Interviewer: The target is a polymerase nucleotidyl transferase domain-containing protein from Micromonospora sp. TSRI0369, possibly just one domain of it: MTISGMKRQRAALLVEQFLERLDQLQDEWPLRLVTEVCVFGSFARGAPEPADVDLDIEFDGTDWQFASERAQALSAGRDPHGDLRRPLVGRTRGCQLVYNMRARADFDLTLL

The starting binder is an antibody Fv: VH: QVQLQQSGAEVMKPGASVKISCKGTGYTDDKYNFEWVKQRPGHGLERIGEINPNNDITNYNEKFRGKATFTADKSSKTAYMQLSSLTSEDSAVYYCARVSLLDYAMDYWGQGTSVTVSS VL: DVLMTQTPLSLPVSLGDQASISCRSSQSHLESDGDIELEWYLQKPGQSPKLLIYKYTNRYSGVPDRFSGSGSGTDFTLKISRVEAEDLGVYYCFQDSEDSSTFGGGTKLEIK

Modelled complex:
Amino acid sequence: MTISGMKRQRAALLVEQFLERLDQLQDEWPLRLVTEVCVFGSFARGAPEPADVDLDIEFDGTDWQFASERAQALSAGRDPHGDLRRPLVGRTRGCQLVYNMRARADFDLTLL
Amino acid sequence: QVQLQQSGAEVMKPGASVKISCKGTGYTDDKYNFEWVKQRPGHGLERIGEINPNNDITNYNEKFRGKATFTADKSSKTAYMQLSSLTSEDSAVYYCARVSLLDYAMDYWGQGTSVTVSS
Amino acid sequence: DVLMTQTPLSLPVSLGDQASISCRSSQSHLESDGDIELEWYLQKPGQSPKLLIYKYTNRYSGVPDRFSGSGSGTDFTLKISRVEAEDLGVYYCFQDSEDSSTFGGGTKLEIK
Repeated sequence: MTISGMKRQRAALLVEQFLERLDQLQDEWPLRLVTEVCVFGSFARGAPEPADVDLDIEFDGTDWQFASERAQALSAGRDPHGDLRRPLVGRTRGCQLVYNMRARADFDLTLL
Repeated sequence: QVQLQQSGAEVMKPGASVKISCKGTGYTDDKYNFEWVKQRPGHGLERIGEINPNNDITNYNEKFRGKATFTADKSSKTAYMQLSSLTSEDSAVYYCARVSLLDYAMDYWGQGTSVTVSS
Repeated sequence: DVLMTQTPLSLPVSLGDQASISCRSSQSHLESDGDIELEWYLQKPGQSPKLLIYKYTNRYSGVPDRFSGSGSGTDFTLKISRVEAEDLGVYYCFQDSEDSSTFGGGTKLEIK
């Protein structure tokens, strides 16, 4: 079911909590592979009631252990970025994550 | 050894509130949440929600929003759950469990706390 | 929200039998952005639940190799190759995702 827009205060809280999780876990694999986090989309443009919070996670995709686990996840029909996503969002709804989009994006990214 | 020790059984009247504790021992790192789970007699397990004791971030099963309230004390590795406006449907065994922030598996469970609501 | 259906509700066996317990998600998790983590727990009579399997197939430390998890998509299975008396109790699957974190209804493994 698609979530209707949220209050901007809620969206800001989601970003704050996301960054707190990253800070808590950034010394652990695989989170230590993360180099930058950016916001984009309606929240980043200042919308008062964004539908979600759009985040781009920049990480070292060349890590061999991560590449191996990604391949295993794909062959099992699972999220290939689940080991990054799950620690960062936990059980909280409202965040939409994309990965390593800075070099490919045709839209504005704001570094966090 | 990792252990989760819960507070003792409670017998309560309808309309009252109760606060259950869960103390973790045997580990030093801070990369775990406390999870709360309800089990009514003759029923299965039902997730209530969780709290990160380091930053107080919570996640509630929507069914229990307003019924359950989580707090935690980072220094003592103790989580608390308060249940409000008790009814007979709140009579259950309540478990806490430790959840890894990396794997999200409930790897250690407390012994359970029985709450009985009777008139 | 996603519902998890376990079958059978009761599974009478003789010691030494193979047992198979099924867990099915109510939806294929279409449009879910999160990774779906599936776990298996055993609650022996008078005891707290204990973790058996996490991330679909990984046996938790100390769990005998006669337990195995399998499945993908919406259908998941726990197998016990040779049932022992210590395996008796209620088995729960648990789906753990940002969209939903729910237990199945349980399967009681008991002696015929």

Where do they meet?

Designer: VH lies along a target helix bearing Gln17, Glu20, Arg21 and Gln24. VL faces an arginine-rich stretch including Arg85 and Arg86, and both chains surround Arg91. Every structure and binding outcome here is computed, and none is measured. Numbering is sequential along each chain; binder residues carry VH or VL, and the others are the target's.

Interviewer: The first variant makes VH Leu101→Tyr and VL Ser97→Ala. The leucine rests on Leu25, and the serine grazes Arg86 and Arg91. Does this help or hurt?

Designer: It hurts predicted binding, so the start remains the running best. The tyrosine hydrogen-bonds to Glu20 and lies along the helix, while the alanine has no lasting contact. VH Asp30 loses its bond to Gln24, and VH Lys31 its salt bridge to Asp27. The larger ring may displace CDR-H1.

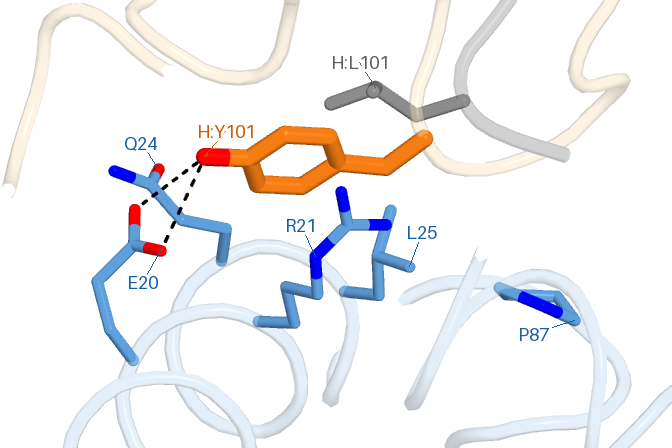
VH Leu101→Tyr near Glu20, Arg21, Gln24 and Leu25, with the old side chain gray, the new one orange and target residues blue. In every panel, a dashed line is a polar contact in that particular model; the text counts only contacts that most of the models share.

Interviewer: Take VH Asn52→Asp, VH Asn54→Lys and VL Asp33→Asn. VH Asn52 hydrogen-bonds to Gln24, VH Asn54 brushes it, and VL Asp33 has a backbone hydrogen bond with Arg85. Is this variant a stronger binder?

Designer: No, it is predicted to bind about as well, and is set aside. The pose shifts: the new aspartate engages Gln17 and Arg21 but sits near the like-charged Glu20, and the lysine touches Glu20 and Gln24. The Arg85 bond disappears, so gains and losses may cancel.

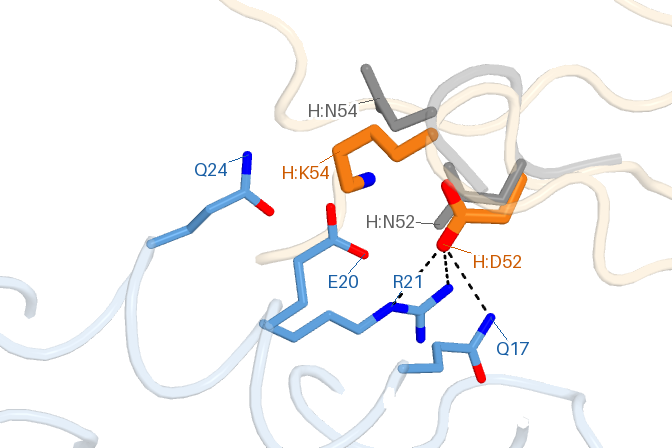
VH Asn52→Asp and VH Asn54→Lys with Gln17, Glu20, Arg21 and Gln24, the old binder overlaid on the new pose.

Interviewer: Now VH Asn52→Asp comes with VH Asp30→Asn. Both original residues hydrogen-bond with Gln24, VH Asp30 through backbone. Is binding diminished?

Designer: No, predicted binding is essentially undiminished, though the start keeps its place. The backbone bond survives, as it needs no particular side chain. VH Asp52 again finds Gln17 and Arg21, but VH Lys31 loses its Asp27 bridge, which looks like an even trade.

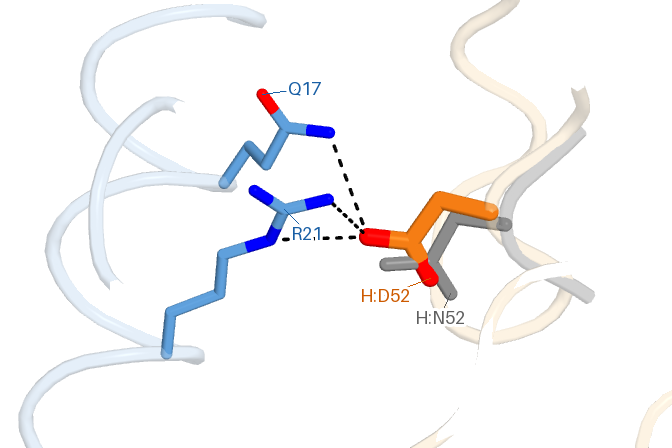
VH Asn52→Asp with Gln17 and Arg21, the old binder overlaid on the new pose.

Interviewer: Next are VH Glu50→Trp and VH Asn54→Asp. The glutamate forms a salt bridge with Arg91, and the asparagine skims Gln24. Is this a worse binder than the running best?

Designer: Yes, it is predicted to bind far worse and is dropped. No reliable complex emerges, so there are no new contacts to read. Plausibly the tryptophan crowds Arg91 while removing a countercharge, though an aspartate near the helix's acidic residues could also contribute.

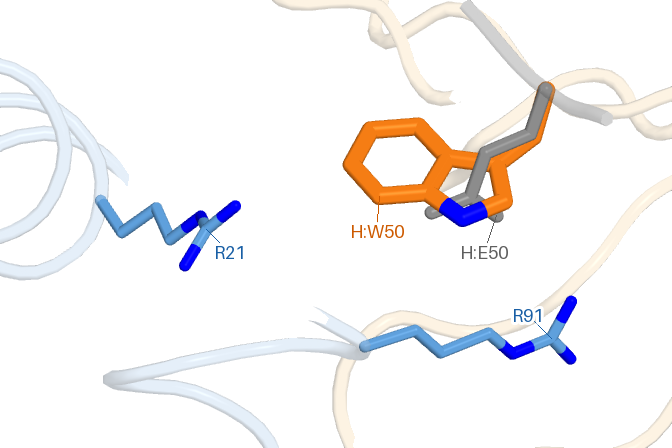
VH Glu50→Trp with Arg21 and Arg91.

Interviewer: Consider VH Asn54→Lys, VH Val99→Leu and VH Asp103→Tyr. The asparagine is only just in reach of Gln24, the valine of Arg91, and the aspartate has no stable partner. Is this worth pursuing for binding?

Designer: Yes, it is predicted to bind better and becomes the running best. The lysine's long side chain settles against Gln24. The leucine still only grazes Arg91 and the tyrosine stays clear of the target, so they might act by shaping CDR-H3. No single change can take the credit.

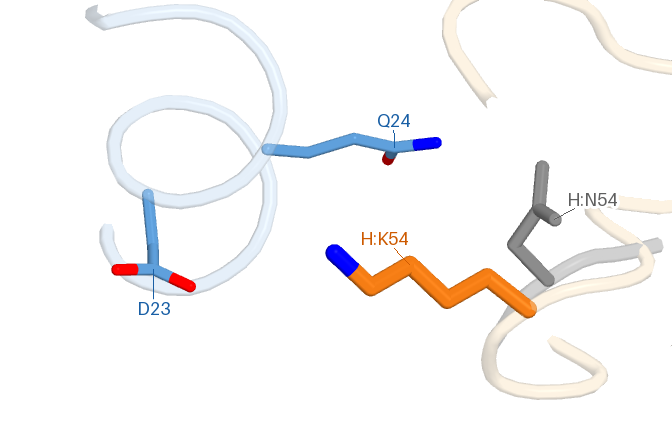
VH Asn54→Lys with Asp23 and Gln24.

Interviewer: On that design come VH Lys31→Phe, VL Phe94→Gln and VL Ser101→Trp. The lysine bridges to Asp27 and contacts Gln24, Leu25 and Glu28. The phenylalanine brushes Arg91, and the serine hydrogen-bonds to it. Help or hurt?

Designer: They hurt predicted binding badly, leaving no trustworthy pose, and are discarded. A phenyl ring cannot pair with an acidic loop, and tryptophan may be too bulky beside Arg91. Either could explain it, and the glutamine is not cleared.

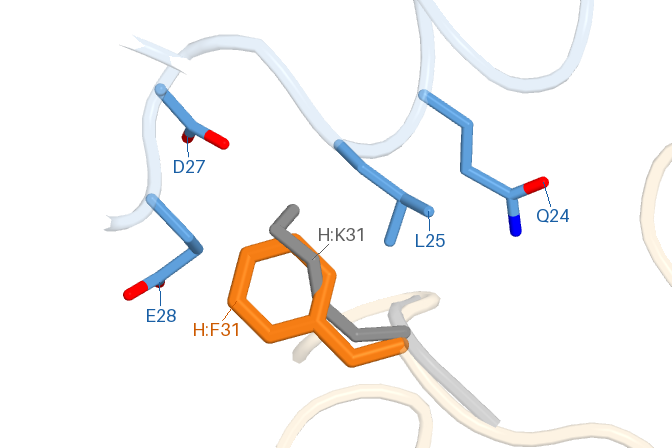
VH Lys31→Phe with Gln24, Leu25, Asp27 and Glu28, the variant overlaid on the earlier design's pose.

Interviewer: What about VH Asn52→Asp, VH Lys54→Asn and VH Leu99→Ile? The asparagine bonds to Gln24, the lysine leans on it, and the leucine skims Arg91. Is this a stronger binder?

Designer: No, it is modelled as weaker, so the running best stands. The aspartate takes up Gln17 and Arg21 again, the restored asparagine hardly reaches the helix, and VH Leu101 leaves Leu25. Since the earlier aspartate variants hold level, I suspect the lost lysine or the branched isoleucine, although that still just grazes Arg91.

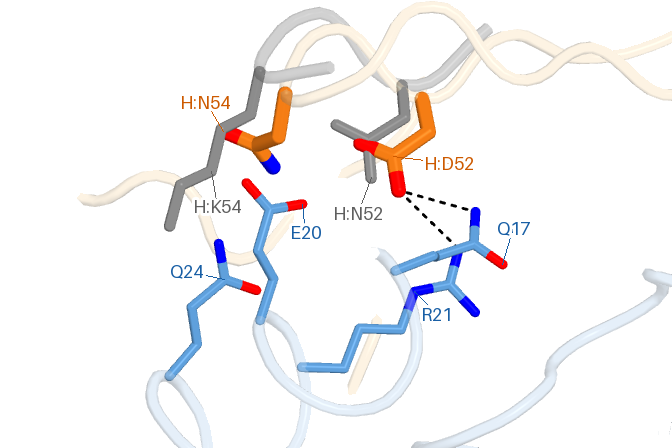
VH Asn52→Asp and VH Lys54→Asn with Gln17, Glu20, Arg21 and Gln24, the old binder overlaid on the new pose.

Interviewer: Then come VL Glu37→Leu, VL Lys55→Phe and VL Tyr56→Glu. The glutamate brushes Arg86, the lysine pairs with Asp83, and the tyrosine lies against Arg78. Is binding diminished?

Designer: Yes, the prediction is greatly diminished, and none is kept. Leucine and phenylalanine both meet Arg86, but the Asp83 bridge is gone, the new glutamate finds no partner, and VL Asp96 loses its backbone bond to Arg86. Nonpolar contact seems a poor substitute on this charged surface.

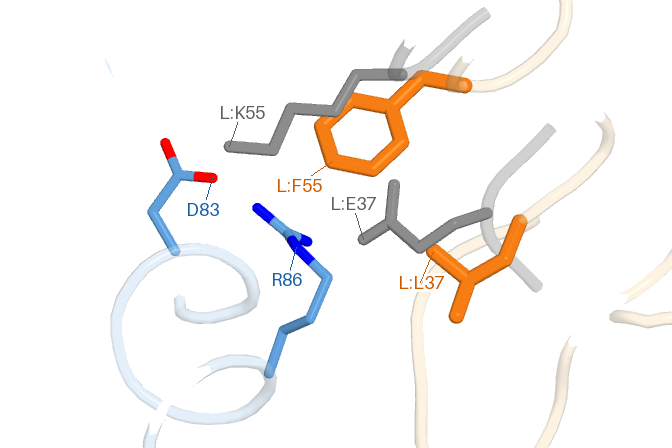
VL Glu37→Leu and VL Lys55→Phe with Asp83 and Arg86.

Interviewer: Take VL Ile36→Val and VL Glu98→Pro. The isoleucine has no regular target contact, and the glutamate bridges to Arg85. Does this bind worse than the running best?

Designer: No, it is expected to bind about the same and is not adopted. Both new residues only skim the arginine-rich stretch. VL Asp35 gains a salt bridge to Arg86, perhaps offsetting the one lost to Arg85.

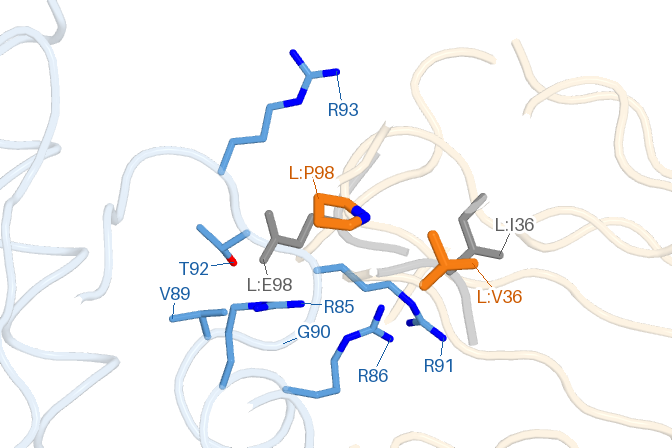
VL Glu98→Pro and VL Ile36→Val with Arg85, Arg86, Arg91 and Arg93.

Interviewer: Now VH Asn55→Thr and VH Ser100→Ile. The asparagine lightly touches Glu20 and Gln24, and the serine makes no lasting contact. Are they worth pursuing?

Designer: Yes, predicted binding improves, and this becomes the running best. The threonine sits against Glu20, while the isoleucine stays off the target. VH Lys54 gains a salt bridge to Asp23, VH Lys31 gains one to Glu28, and VH Leu101 meets Arg21. These β-branched residues may steady their loops, though their effects cannot be separated.

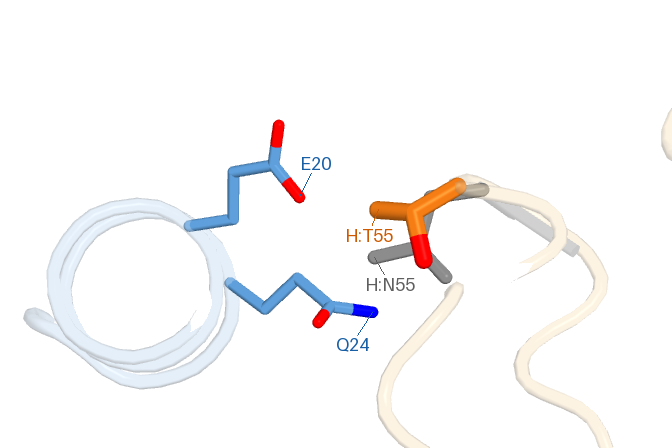
VH Asn55→Thr with Glu20 and Gln24.

Interviewer: From there, consider VH Ile57→Val, VH Leu99→Arg and VL Tyr56→Phe. The isoleucine contacts Gln17, the leucine grazes Arg91, and the tyrosine contacts Arg78. Do they help or hurt?

Designer: They hurt considerably in the prediction and are rejected. Valine and phenylalanine keep the old contacts, but the new arginine presses against Arg91, and VH Tyr104 loses Arg21 and its fit against Arg91. Repulsion between the positive charges is the likeliest cause.

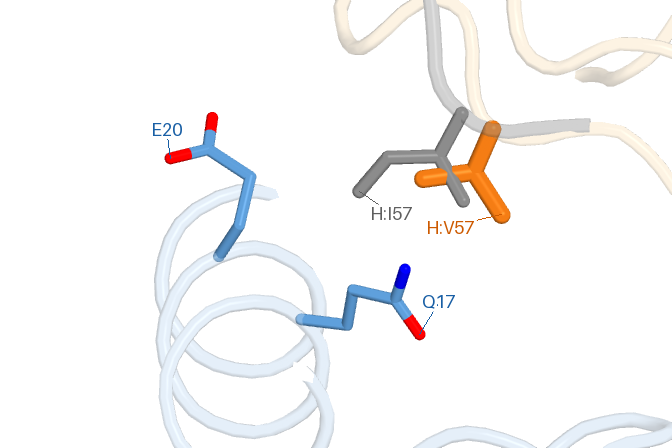
VH Ile57→Val with Gln17 and Glu20.

Interviewer: Suppose VH Asn52→Asp is paired with VL Glu98→Pro. The asparagine bonds to Gln24, while the glutamate bridges to Arg85 and touches Val89. Is that a stronger binder?

Designer: No, it is computed to bind about as well, so the running best stays. The aspartate gains Gln17 and Arg21, but VH Lys54 loses Asp23, and the proline merely brushes Arg91 and Arg93. Again, contacts seem to be exchanged without net benefit.

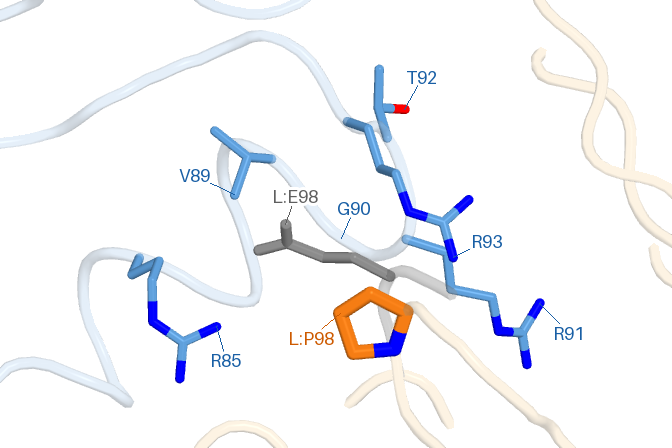
VL Glu98→Pro with Arg85, Val89, Arg91 and Arg93.

Interviewer: Next are VH Glu50→Ala, VH Leu99→Glu and VH Leu102→Phe. The glutamate pairs with Arg91, VH Leu99 skims it, and VH Leu102 touches Glu28 and Pro87. Is binding diminished?

Designer: No, predicted binding holds about level, without displacing the running best. The alanine largely gives up Arg91, but the new glutamate supplies a salt bridge to it, and the phenylalanine meets Leu25, Glu28 and Pro30. Apparently Arg91 can take its countercharge from either position.

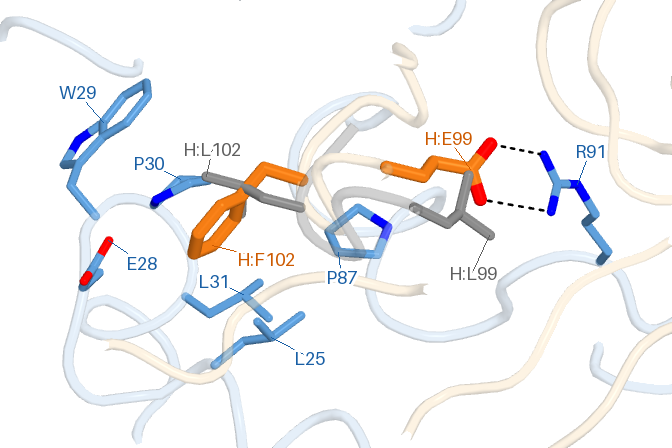
VH Leu102→Phe and VH Leu99→Glu with Leu25, Glu28, Pro30 and Arg91.

Interviewer: What of VH Tyr104→Val and VL Tyr56→Phe? VH Tyr104 hydrogen-bonds to Arg21 and lies against Arg86, Gly90 and Arg91, while VL Tyr56 rests on Arg78. Is this worse than the running best?

Designer: No, it is predicted to bind about the same, and is not carried forward. Valine retains Arg86 and Arg91, and phenylalanine retains Arg78. VL Glu37 gains a bridge to Arg86, possibly compensating for the lost Arg21 bond. Neither tyrosine hydroxyl appears essential.

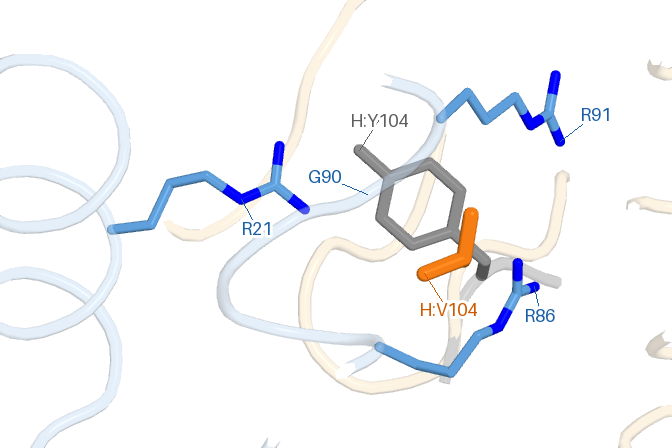
VH Tyr104→Val with Arg21, Arg86, Gly90 and Arg91.

Interviewer: Which design is best overall?

Designer: The one combining VH Asn54→Lys, VH Asn55→Thr, VH Val99→Leu, VH Ser100→Ile and VH Asp103→Tyr. It has a confidently modelled interface and is predicted to bind far better than the start: VH: QVQLQQSGAEVMKPGASVKISCKGTGYTDDKYNFEWVKQRPGHGLERIGEINPKTDITNYNEKFRGKATFTADKSSKTAYMQLSSLTSEDSAVYYCARLILLYYAMDYWGQGTSVTVSS VL: DVLMTQTPLSLPVSLGDQASISCRSSQSHLESDGDIELEWYLQKPGQSPKLLIYKYTNRYSGVPDRFSGSGSGTDFTLKISRVEAEDLGVYYCFQDSEDSSTFGGGTKLEIK

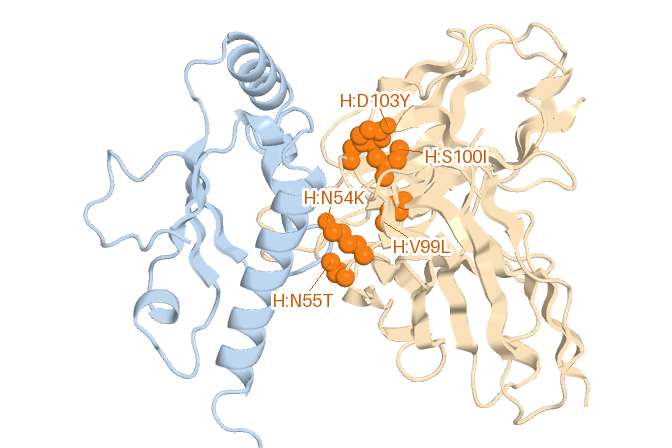
The whole final complex, with the target pale blue, the binder pale orange and side chains that differ from the start as orange spheres.

Interviewer: What does this target want from a binder?

Designer: The predictions favor matching its charges patch by patch. Arg91 takes acidic partners at VH Glu35, VL Asp96 and either VH 50 or VH 99, with small, polar VL Ser101 alongside. The target's acidic residues suit lysines: VH Lys31 for Asp27 and Glu28, VH Lys54 for Asp23, and VL Lys55 for Asp83. VH Thr55 and VH Leu101 fit the helix, and an aromatic ring at VL 56 covers Arg78. VH 52, VH 104 and VL 98 seem more forgiving.

Although these lessons come from combined changes, the predictions argue against adding bulky rings or more positive charge beside Arg91, and against replacing salt-bridging lysines with nonpolar residues.